Q: The target is a HicB family antitoxin of a type II toxin-antitoxin system from Rhizorhabdus, and the binder is a nanobody. Residues are numbered straight along each chain shown.
Target sequence, possibly one domain of the protein: MGIYLKGLELYPARVHCEGGLYQADFIDIPHCRAYGTSAIEAEFAAAEALQQHAQMLGRYGRHLPLPSIPAREHRLPDSYVAFIPAPAV
Starting nanobody, the first parent sequence: QVQLVESGGALVQPGGSLRLSCAASGFTGPPGTIRWYRQAPGKEREWVAGMLVVIDSPSYEDSVKGRFTISRDDARNTVYLQMNSLKPEDTAVYYCNVFSGQYYWGQGTQVTVSS

A: The structures and the binding effects discussed here are all computed, not measured; plausible as they are, they remain predictions.

Q: Step 1 is Gly50Ser/Phe99Leu. Gly50, in the binder's CDR2, only grazes the target's Phe44, while Phe99, in CDR3, packs against the target's Glu48, Gln51 and Gln52. Does the binder bind the target better with these mutations?

A: No, far worse, according to the prediction. The model finds no dependable pose for the variant, so there are no new contacts to read. Leucine is greasy like phenylalanine but lacks its flat aromatic ring, which may matter against the long side chains of Glu48, Gln51 and Gln52. Since Gly50 changes too, the blame can't be assigned. The parent sequence stays as it is.

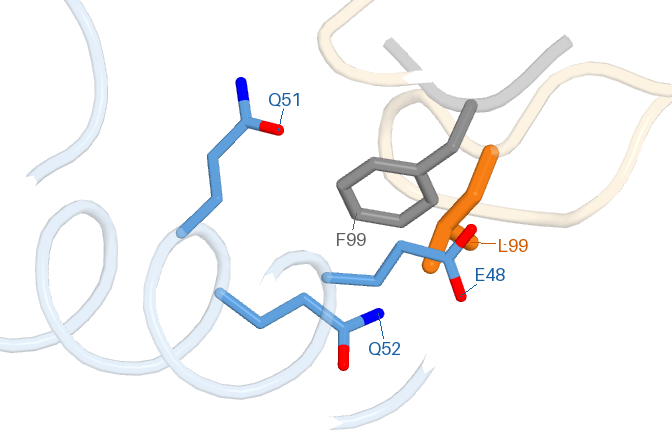
Phe99Leu laid onto the earlier design's pose, with the old side chain in gray, the new one in orange and the target's Glu48, Gln51 and Gln52 in blue. Throughout, dashed lines are the polar contacts of just the one model drawn; the text goes by what most predictions agree on, which may be fewer bonds.

Q: Step 2 is Gly50Ser/Leu52Ile. Gly50 again has just its slight touch on the target's Phe44. Leu52, also in CDR2, packs on the target's Phe44 and Pro85. How should this variant be ranked against the parent sequence?

A: Well below it, the prediction says. Once more no reliable pose emerges. Leucine and isoleucine are equally greasy and the same size, differing only in shape, so the contacts alone don't explain so large a drop. Gly50Ser is common to this step and the last, which makes it a suspect but not a proven cause. The parent sequence is kept.

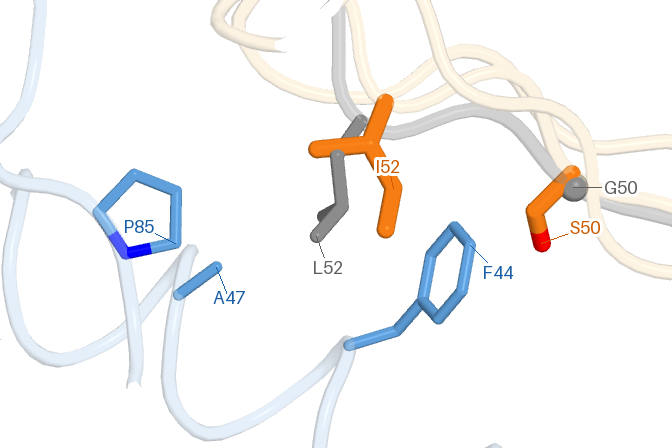
Leu52Ile and Gly50Ser laid onto the earlier design's pose, with the target's Phe44, Ala47 and Pro85.

Q: Step 3 is Ile34Trp/Asp56Ser/Phe99Tyr. Ile34, in CDR1, lightly touches the target's Phe44; Asp56, in CDR2, lightly touches the target's Lys6; Phe99 has the packing described in step 1. Do these mutations strengthen how the binder holds onto the target?

A: No, binding is predicted to get weaker, though the drop is less severe than in the two steps before. The modelled pose can't be trusted, so the new contacts are unknown. Tryptophan is much bulkier than isoleucine and may crowd its surroundings, but with three mutations made together that is only one possibility. None of them is carried forward.

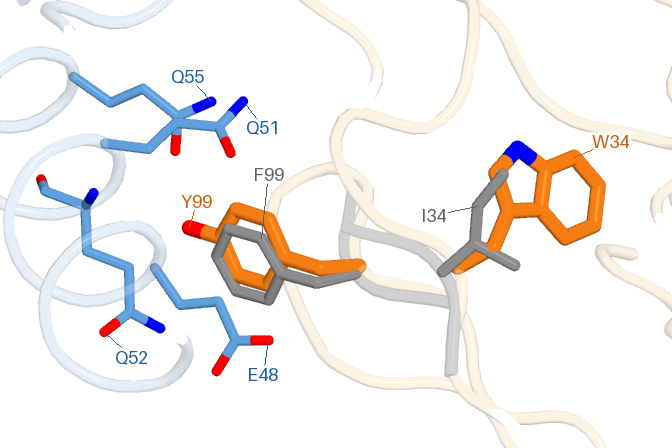
Phe99Tyr and Ile34Trp laid onto the earlier design's pose, with the target's Glu48, Gln51, Gln52 and Gln55.

Q: Step 4 is Val54Ala, a single mutation in CDR2. Val54 packs on the target's Leu8, Pro85 and Ala88. Does the binder bind better with it?

A: About the same, by prediction. Ala54 keeps no more than a light touch on the target's Leu8 and Ala86. Alanine is smaller and covers less greasy surface, so the contact shrinks, yet the predicted binding hardly moves. The inference is that Val54's packing contributes little here. With no gain, the parent sequence keeps its valine.

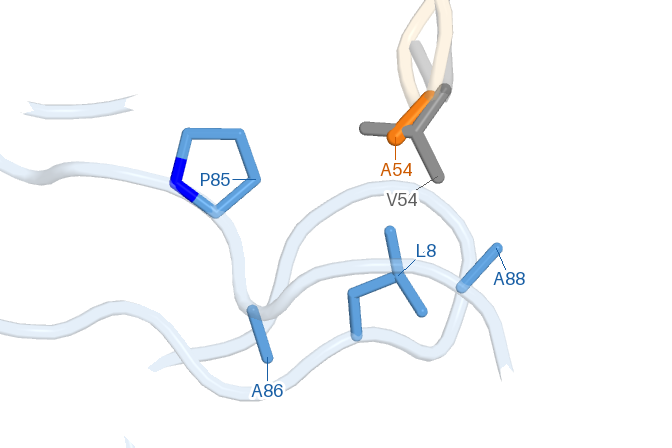
Val54Ala, with the target's Leu8, Pro85, Ala86 and Ala88.

Q: Step 5 is Ile34Trp/Arg35Leu/Gly50Ala. Ile34 and Gly50 each brush the target's Phe44. Arg35, in CDR1, does far more: it forms salt bridges with the target's Glu41 and Glu48 and packs on Phe44. Where does this variant rank against the parent sequence?

A: Far below, as predicted, and without a confident pose. Leucine can still offer greasy surface to Phe44, but it has no charge with which to answer two acidic residues. That is a likely reason for the loss, although Ile34Trp and Gly50Ala may share in it. The parent sequence doesn't change.

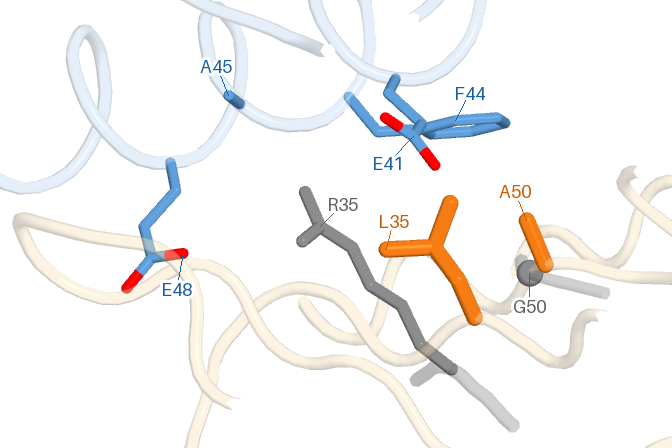
Arg35Leu and Gly50Ala, with the target's Glu41, Phe44, Ala45 and Glu48.

Q: Step 6 is Ser100Asn, alone. Ser100 sits in CDR3 and has no steady contact with the target. Does the mutation strengthen the binder's hold?

A: No, the predicted binding stays roughly where it was. Asn100 now reaches the target's Gln51, but only lightly. Elsewhere, Arg35 loses its salt bridge with Glu41 in the model while keeping the one with Glu48. Asparagine's longer polar side chain plausibly accounts for the new touch, which seems too slight to matter. Ser100 stays in the parent sequence.

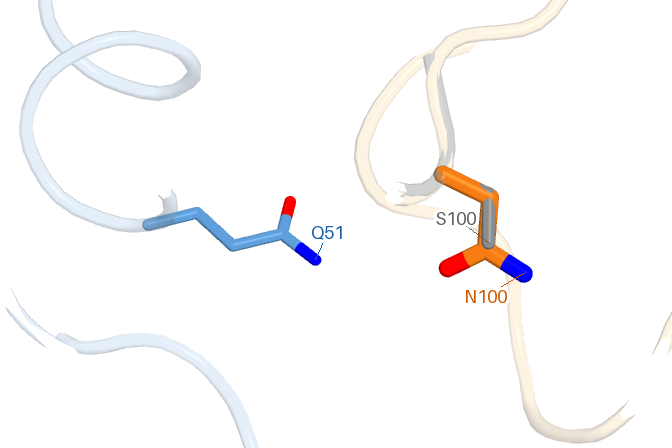
Ser100Asn, with the target's Gln51.

Q: Step 7 is Ile55Tyr, in CDR2. Ile55 packs on the target's Leu5, Lys6 and Pro85, and its backbone hydrogen-bonds to Lys6. Does the binder bind the target better with tyrosine there?

A: No, much worse, the prediction says. No trustworthy pose comes out, so Tyr55's contacts can't be described. This is a single mutation, so the loss belongs to it. Tyrosine is larger than isoleucine and carries a polar hydroxyl, and a likely reading is that this greasy spot doesn't accommodate it. Ile55 remains.

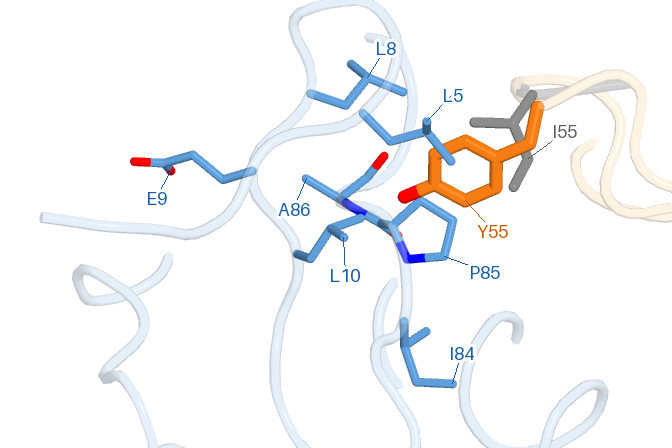
Ile55Tyr laid onto the earlier design's pose, with the target's Leu5, Leu8, Glu9, Leu10, Ile84, Pro85 and Ala86.

Q: Step 8 is Arg35Tyr/Phe99Asn. Arg35 holds the target's Glu41 and Glu48 through salt bridges and packs on Phe44; Phe99 packs on the target's Glu48, Gln51 and Gln52. How should the variant be ranked?

A: Far below the parent sequence, by prediction, again with no pose to rely on. Tyrosine brings a ring but no positive charge, and asparagine is small and polar where phenylalanine is broad and greasy. Either change could plausibly do harm, and the step doesn't separate them. Both original residues stay.

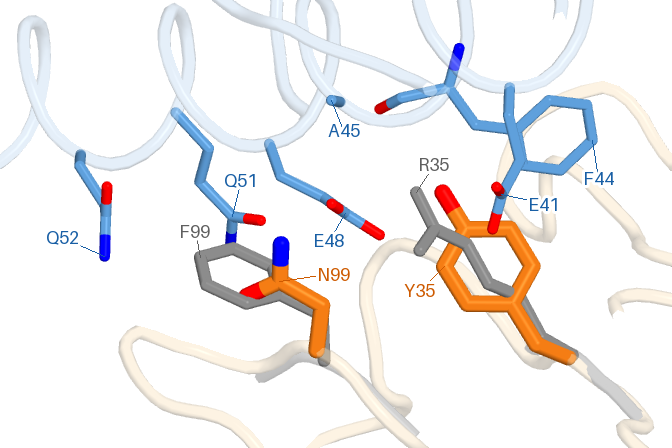
Arg35Tyr and Phe99Asn laid onto the earlier design's pose, with the target's Glu41, Phe44, Ala45, Glu48, Gln51 and Gln52.

Q: Step 9 is Arg35Gly/Leu52Met/Ile55Phe. Arg35 has its two salt bridges and its packing on Phe44. Leu52 packs on the target's Phe44 and Pro85, and Ile55 on Leu5, Lys6 and Pro85, with its backbone bond to Lys6. Does this set strengthen the hold on the target?

A: No, binding is expected to become far weaker, and the model offers no confident pose. Glycine has no side chain at all, so Arg35's charge and its packing both disappear, probably a serious loss. How much Leu52Met and Ile55Phe add to the damage is unknown. The parent sequence stands.

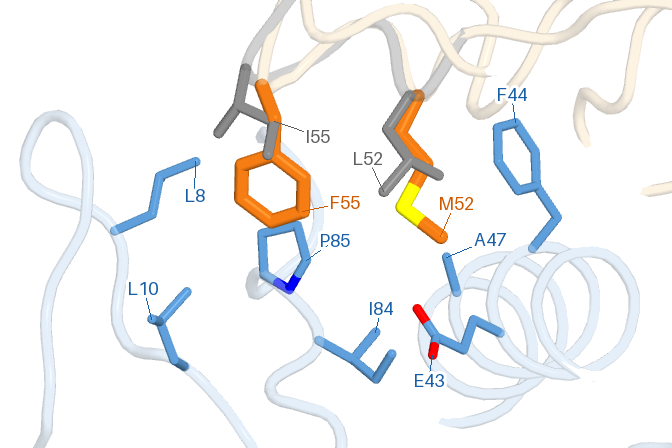
Ile55Phe and Leu52Met laid onto the earlier design's pose, with the target's Leu8, Leu10, Glu43, Phe44, Ala47, Ile84 and Pro85.

Q: Step 10 is Gly50Tyr, by itself. Gly50 has only that faint contact with the target's Phe44. Is the binder better with a tyrosine here?

A: No, far worse, as predicted, and no dependable pose is found. Here Gly50 changes alone, so the loss is its own. Glycine is the smallest residue and tyrosine one of the largest; the likely inference is that there is no room for such a side chain. Gly50 is retained.

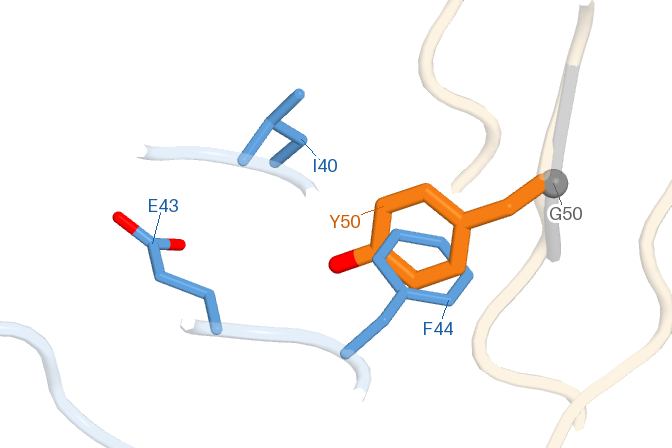
Gly50Tyr laid onto the earlier design's pose, with the target's Ile40, Glu43 and Phe44.

Q: Step 11 is Arg35Asn, also alone. At stake are the salt bridges to the target's Glu41 and Glu48 and the packing on Phe44. Where does the variant rank?

A: Far below the parent sequence in predicted binding, with no confident pose. This time nothing else changes, so the loss traces to position 35. Asparagine is polar but uncharged and shorter than arginine, so it can't form a salt bridge with either glutamate. That is the probable reason. Arg35 stays.

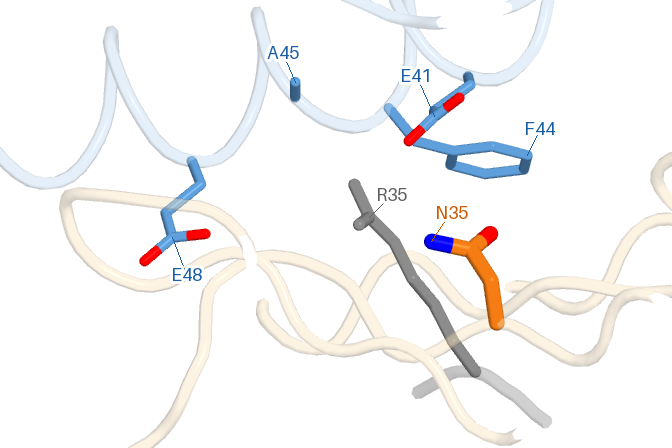
Arg35Asn, with the target's Glu41, Phe44, Ala45 and Glu48.

Q: Step 12 is Met51Trp/Asp56Tyr/Gly101Ile. All three old residues make light contacts: Met51, in CDR2, with the target's Phe44; Asp56 with Lys6; and Gly101, in CDR3, with Gln51, Gln52 and Gln55. Do the mutations strengthen binding?

A: No, binding is predicted to be far weaker, and the pose is not reliable. Every replacement is bulkier than the residue it replaces, so crowding is a reasonable guess, but the step can't show which of the three is responsible. None is carried forward.

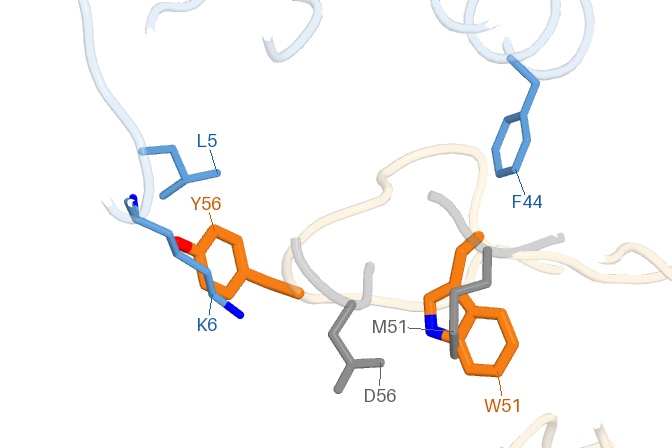
Asp56Tyr and Met51Trp laid onto the earlier design's pose, with the target's Leu5, Lys6 and Phe44.

Q: Step 13 is Val54Ile/Phe99Tyr/Gly101Arg. Val54 packs on the target's Leu8, Pro85 and Ala88; Phe99 on Glu48, Gln51 and Gln52; Gly101 lightly touches Gln51, Gln52 and Gln55. Does the binder bind better with these?

A: No, worse, the prediction says, though not by the widest margin. The new contacts can't be read, for want of a confident pose. Val54Ile is a modest enlargement, while Gly101Arg puts a long charged side chain where there was none, which may not fit. That remains a guess, as the three come together. The parent sequence is still the starting one.

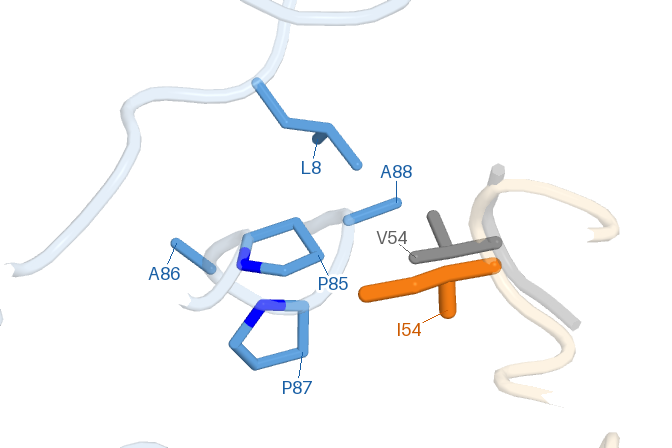
Val54Ile, with the target's Leu8, Pro85, Ala86, Pro87 and Ala88.

Q: Step 14 is Ile34Ala/Asp56Ser. Ile34 lightly touches the target's Phe44, and Asp56 lightly touches Lys6. How should the variant be ranked?

A: Above the parent sequence, by prediction. Ala34 and Ser56 keep the same faint contacts as before. The differences lie nearby: the backbones of the binder's Pro31 and Gly101 each gain a hydrogen bond to the target's Gln51, and Pro31 packs on Ala88, while Ser59 in CDR2 stops packing on Ile40. The mutated residues' own contacts don't explain the gain, and the two can't be separated. Both mutations enter the new parent sequence.

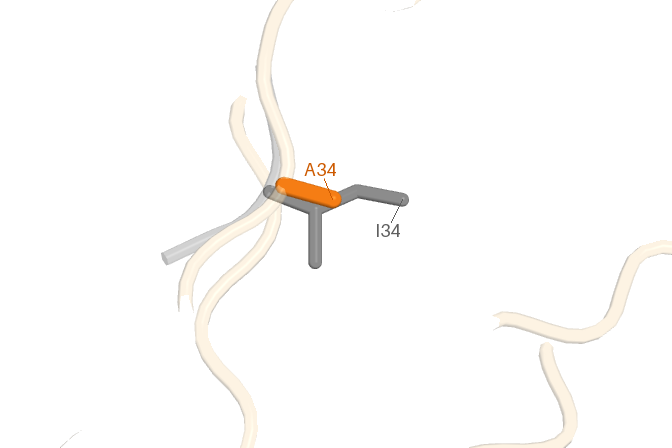
Ile34Ala, with no target residue close enough to be drawn.

Q: Step 15 is Gly32Val, in CDR1, made on that new parent. Gly32 barely meets the target's Gln51. Does valine strengthen the hold?

A: Yes, it is predicted to strengthen binding. Val32 packs on the target's Ala47, Glu48 and Gln51. Ser59 packs on Ile40 again, but Pro31 loses its bond to Gln51 and its packing on Ala88, and Leu52 no longer packs on Pro85. The gain likely comes from valine's greasy side chain covering surface that glycine leaves bare. Val32 joins the parent sequence.

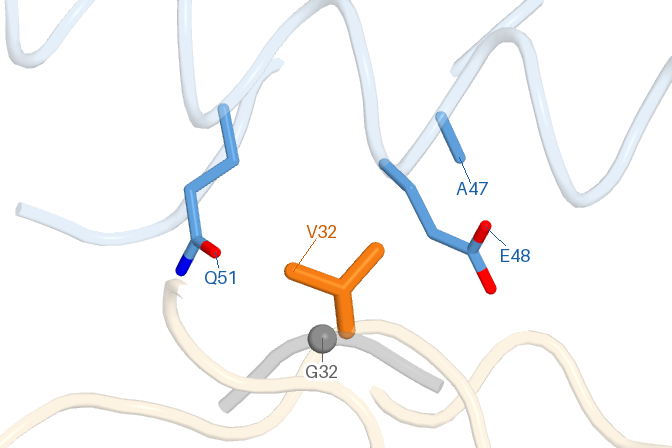
Gly32Val, with the target's Ala47, Glu48 and Gln51.

Q: Step 16 returns to Ser100Asn, now on the updated parent, where Ser100 lightly touches the target's Gln51. Is binding better with asparagine this time?

A: No, about the same, as predicted. Asn100 does now form a hydrogen bond to Gln51, as its polar side chain allows. The likely lesson is that one more polar contact at this spot is worth little on its own. The parent sequence keeps Ser100.

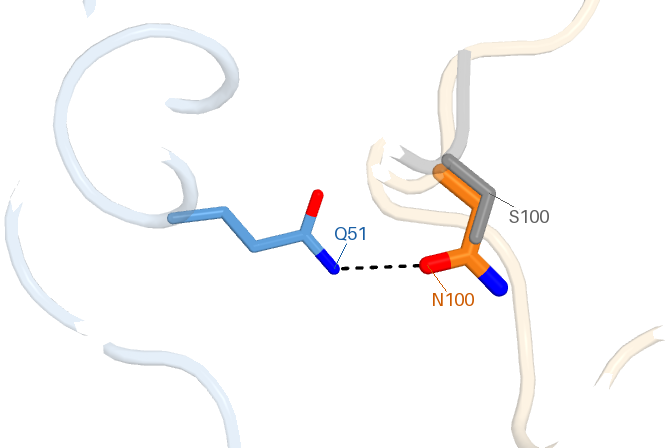
Ser100Asn on the updated parent, with the target's Gln51.

Q: Step 17 is Val54Ala/Ser100Asn/Tyr103His. In the current parent, Val54 packs on the target's Leu8 and Pro85, Ser100 grazes Gln51, and Tyr103, in CDR3, packs on Glu48 and hydrogen-bonds to it. Where does this variant rank?

A: Above the parent sequence, the prediction says. Ala54 still packs on Pro85, Asn100 hydrogen-bonds to Gln51, and His103 keeps only a light touch on Glu48. On paper more contact is lost than gained, so the contacts don't explain the improvement. Val54Ala and Ser100Asn each look neutral alone, the former on the starting sequence. That leaves Tyr103His, or the combination, as the possible source, and no step tests Tyr103His by itself. All three are carried forward.

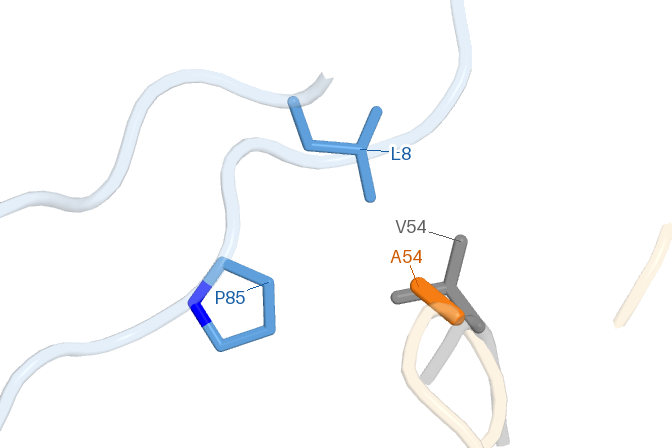
Val54Ala, with the target's Leu8 and Pro85.

Q: Step 18 is Arg35His/Gly50Ile. Arg35 has its salt bridges to the target's Glu41 and Glu48 and its packing on Phe44; Gly50 has its slight touch on Phe44. Do these mutations strengthen the hold?

A: No, binding is predicted to weaken greatly, and no confident pose is found. Histidine is shorter than arginine and mostly uncharged at neutral pH, so it is probably a poor partner for two glutamates. Gly50Ile adds bulk at the same time, so the blame is shared. The parent sequence stays put.

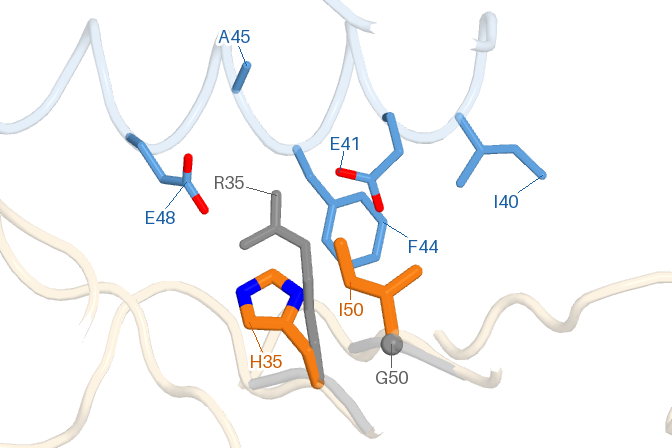
Arg35His and Gly50Ile laid onto the earlier design's pose, with the target's Ile40, Glu41, Phe44, Ala45 and Glu48.

Q: Which design comes out best overall?

A: The one from step 17, with Gly32Val, Ile34Ala, Val54Ala, Asp56Ser, Ser100Asn and Tyr103His. It is predicted to bind far better than the starting nanobody, and its modelled interface is confident.
Final sequence: QVQLVESGGALVQPGGSLRLSCAASGFTGPPVTARWYRQAPGKEREWVAGMLVAISSPSYEDSVKGRFTISRDDARNTVYLQMNSLKPEDTAVYYCNVFNGQHYWGQGTQVTVSS

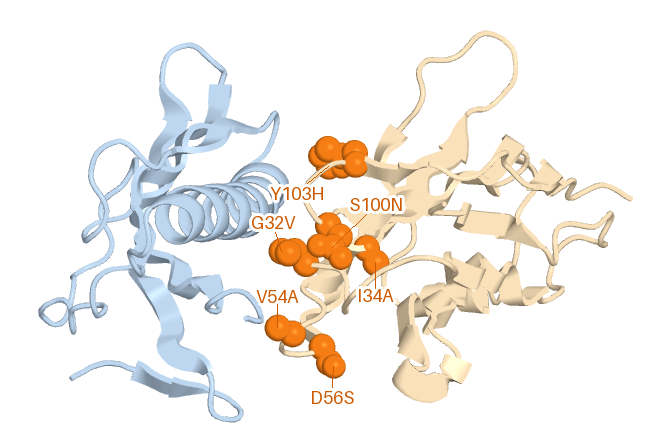
The whole final complex, with the target in pale blue, the binder in pale orange and the side chains that differ from the start as orange spheres.

Q: What, then, does this target want from a binder?

A: The predictions favor a positive charge facing the acidic pair on the target's helix, Glu41 and Glu48. Arg35 fills that role, and all five replacements tried, one of them alone, come out far worse. Beside it, Thr33 hydrogen-bonds to Glu48 and Trp47 to Glu41, though neither is ever varied.

Around the target's Phe44, Leu5 and Pro85, the favored side chains are greasy and of moderate size. Ile55 looks important, since tyrosine alone is predicted to ruin binding. Leu52 is best kept too, but with less certainty, because it changes only alongside other residues. Position 54 is more forgiving: alanine does as well as valine.

Position 50 is best left as glycine. Tyrosine fails there alone, and serine, alanine and isoleucine appear only in losing combinations. Position 32 is the opposite case, where a small greasy side chain such as valine, against Ala47 and Gln51, is predicted to help.

Toward Gln51 and Gln52, an aromatic Phe99 is the safer choice, though every replacement there comes with other changes. Gly101 is likewise best kept, with its backbone bonds to both glutamines. Asn100 adds a bond to Gln51 but little predicted strength by itself.

What to avoid is losing the charge at 35, putting bulk at 50, or placing a large ring at 55. The benefits of Ala34 with Ser56, and of His103, remain predictions whose cause the contacts don't reveal.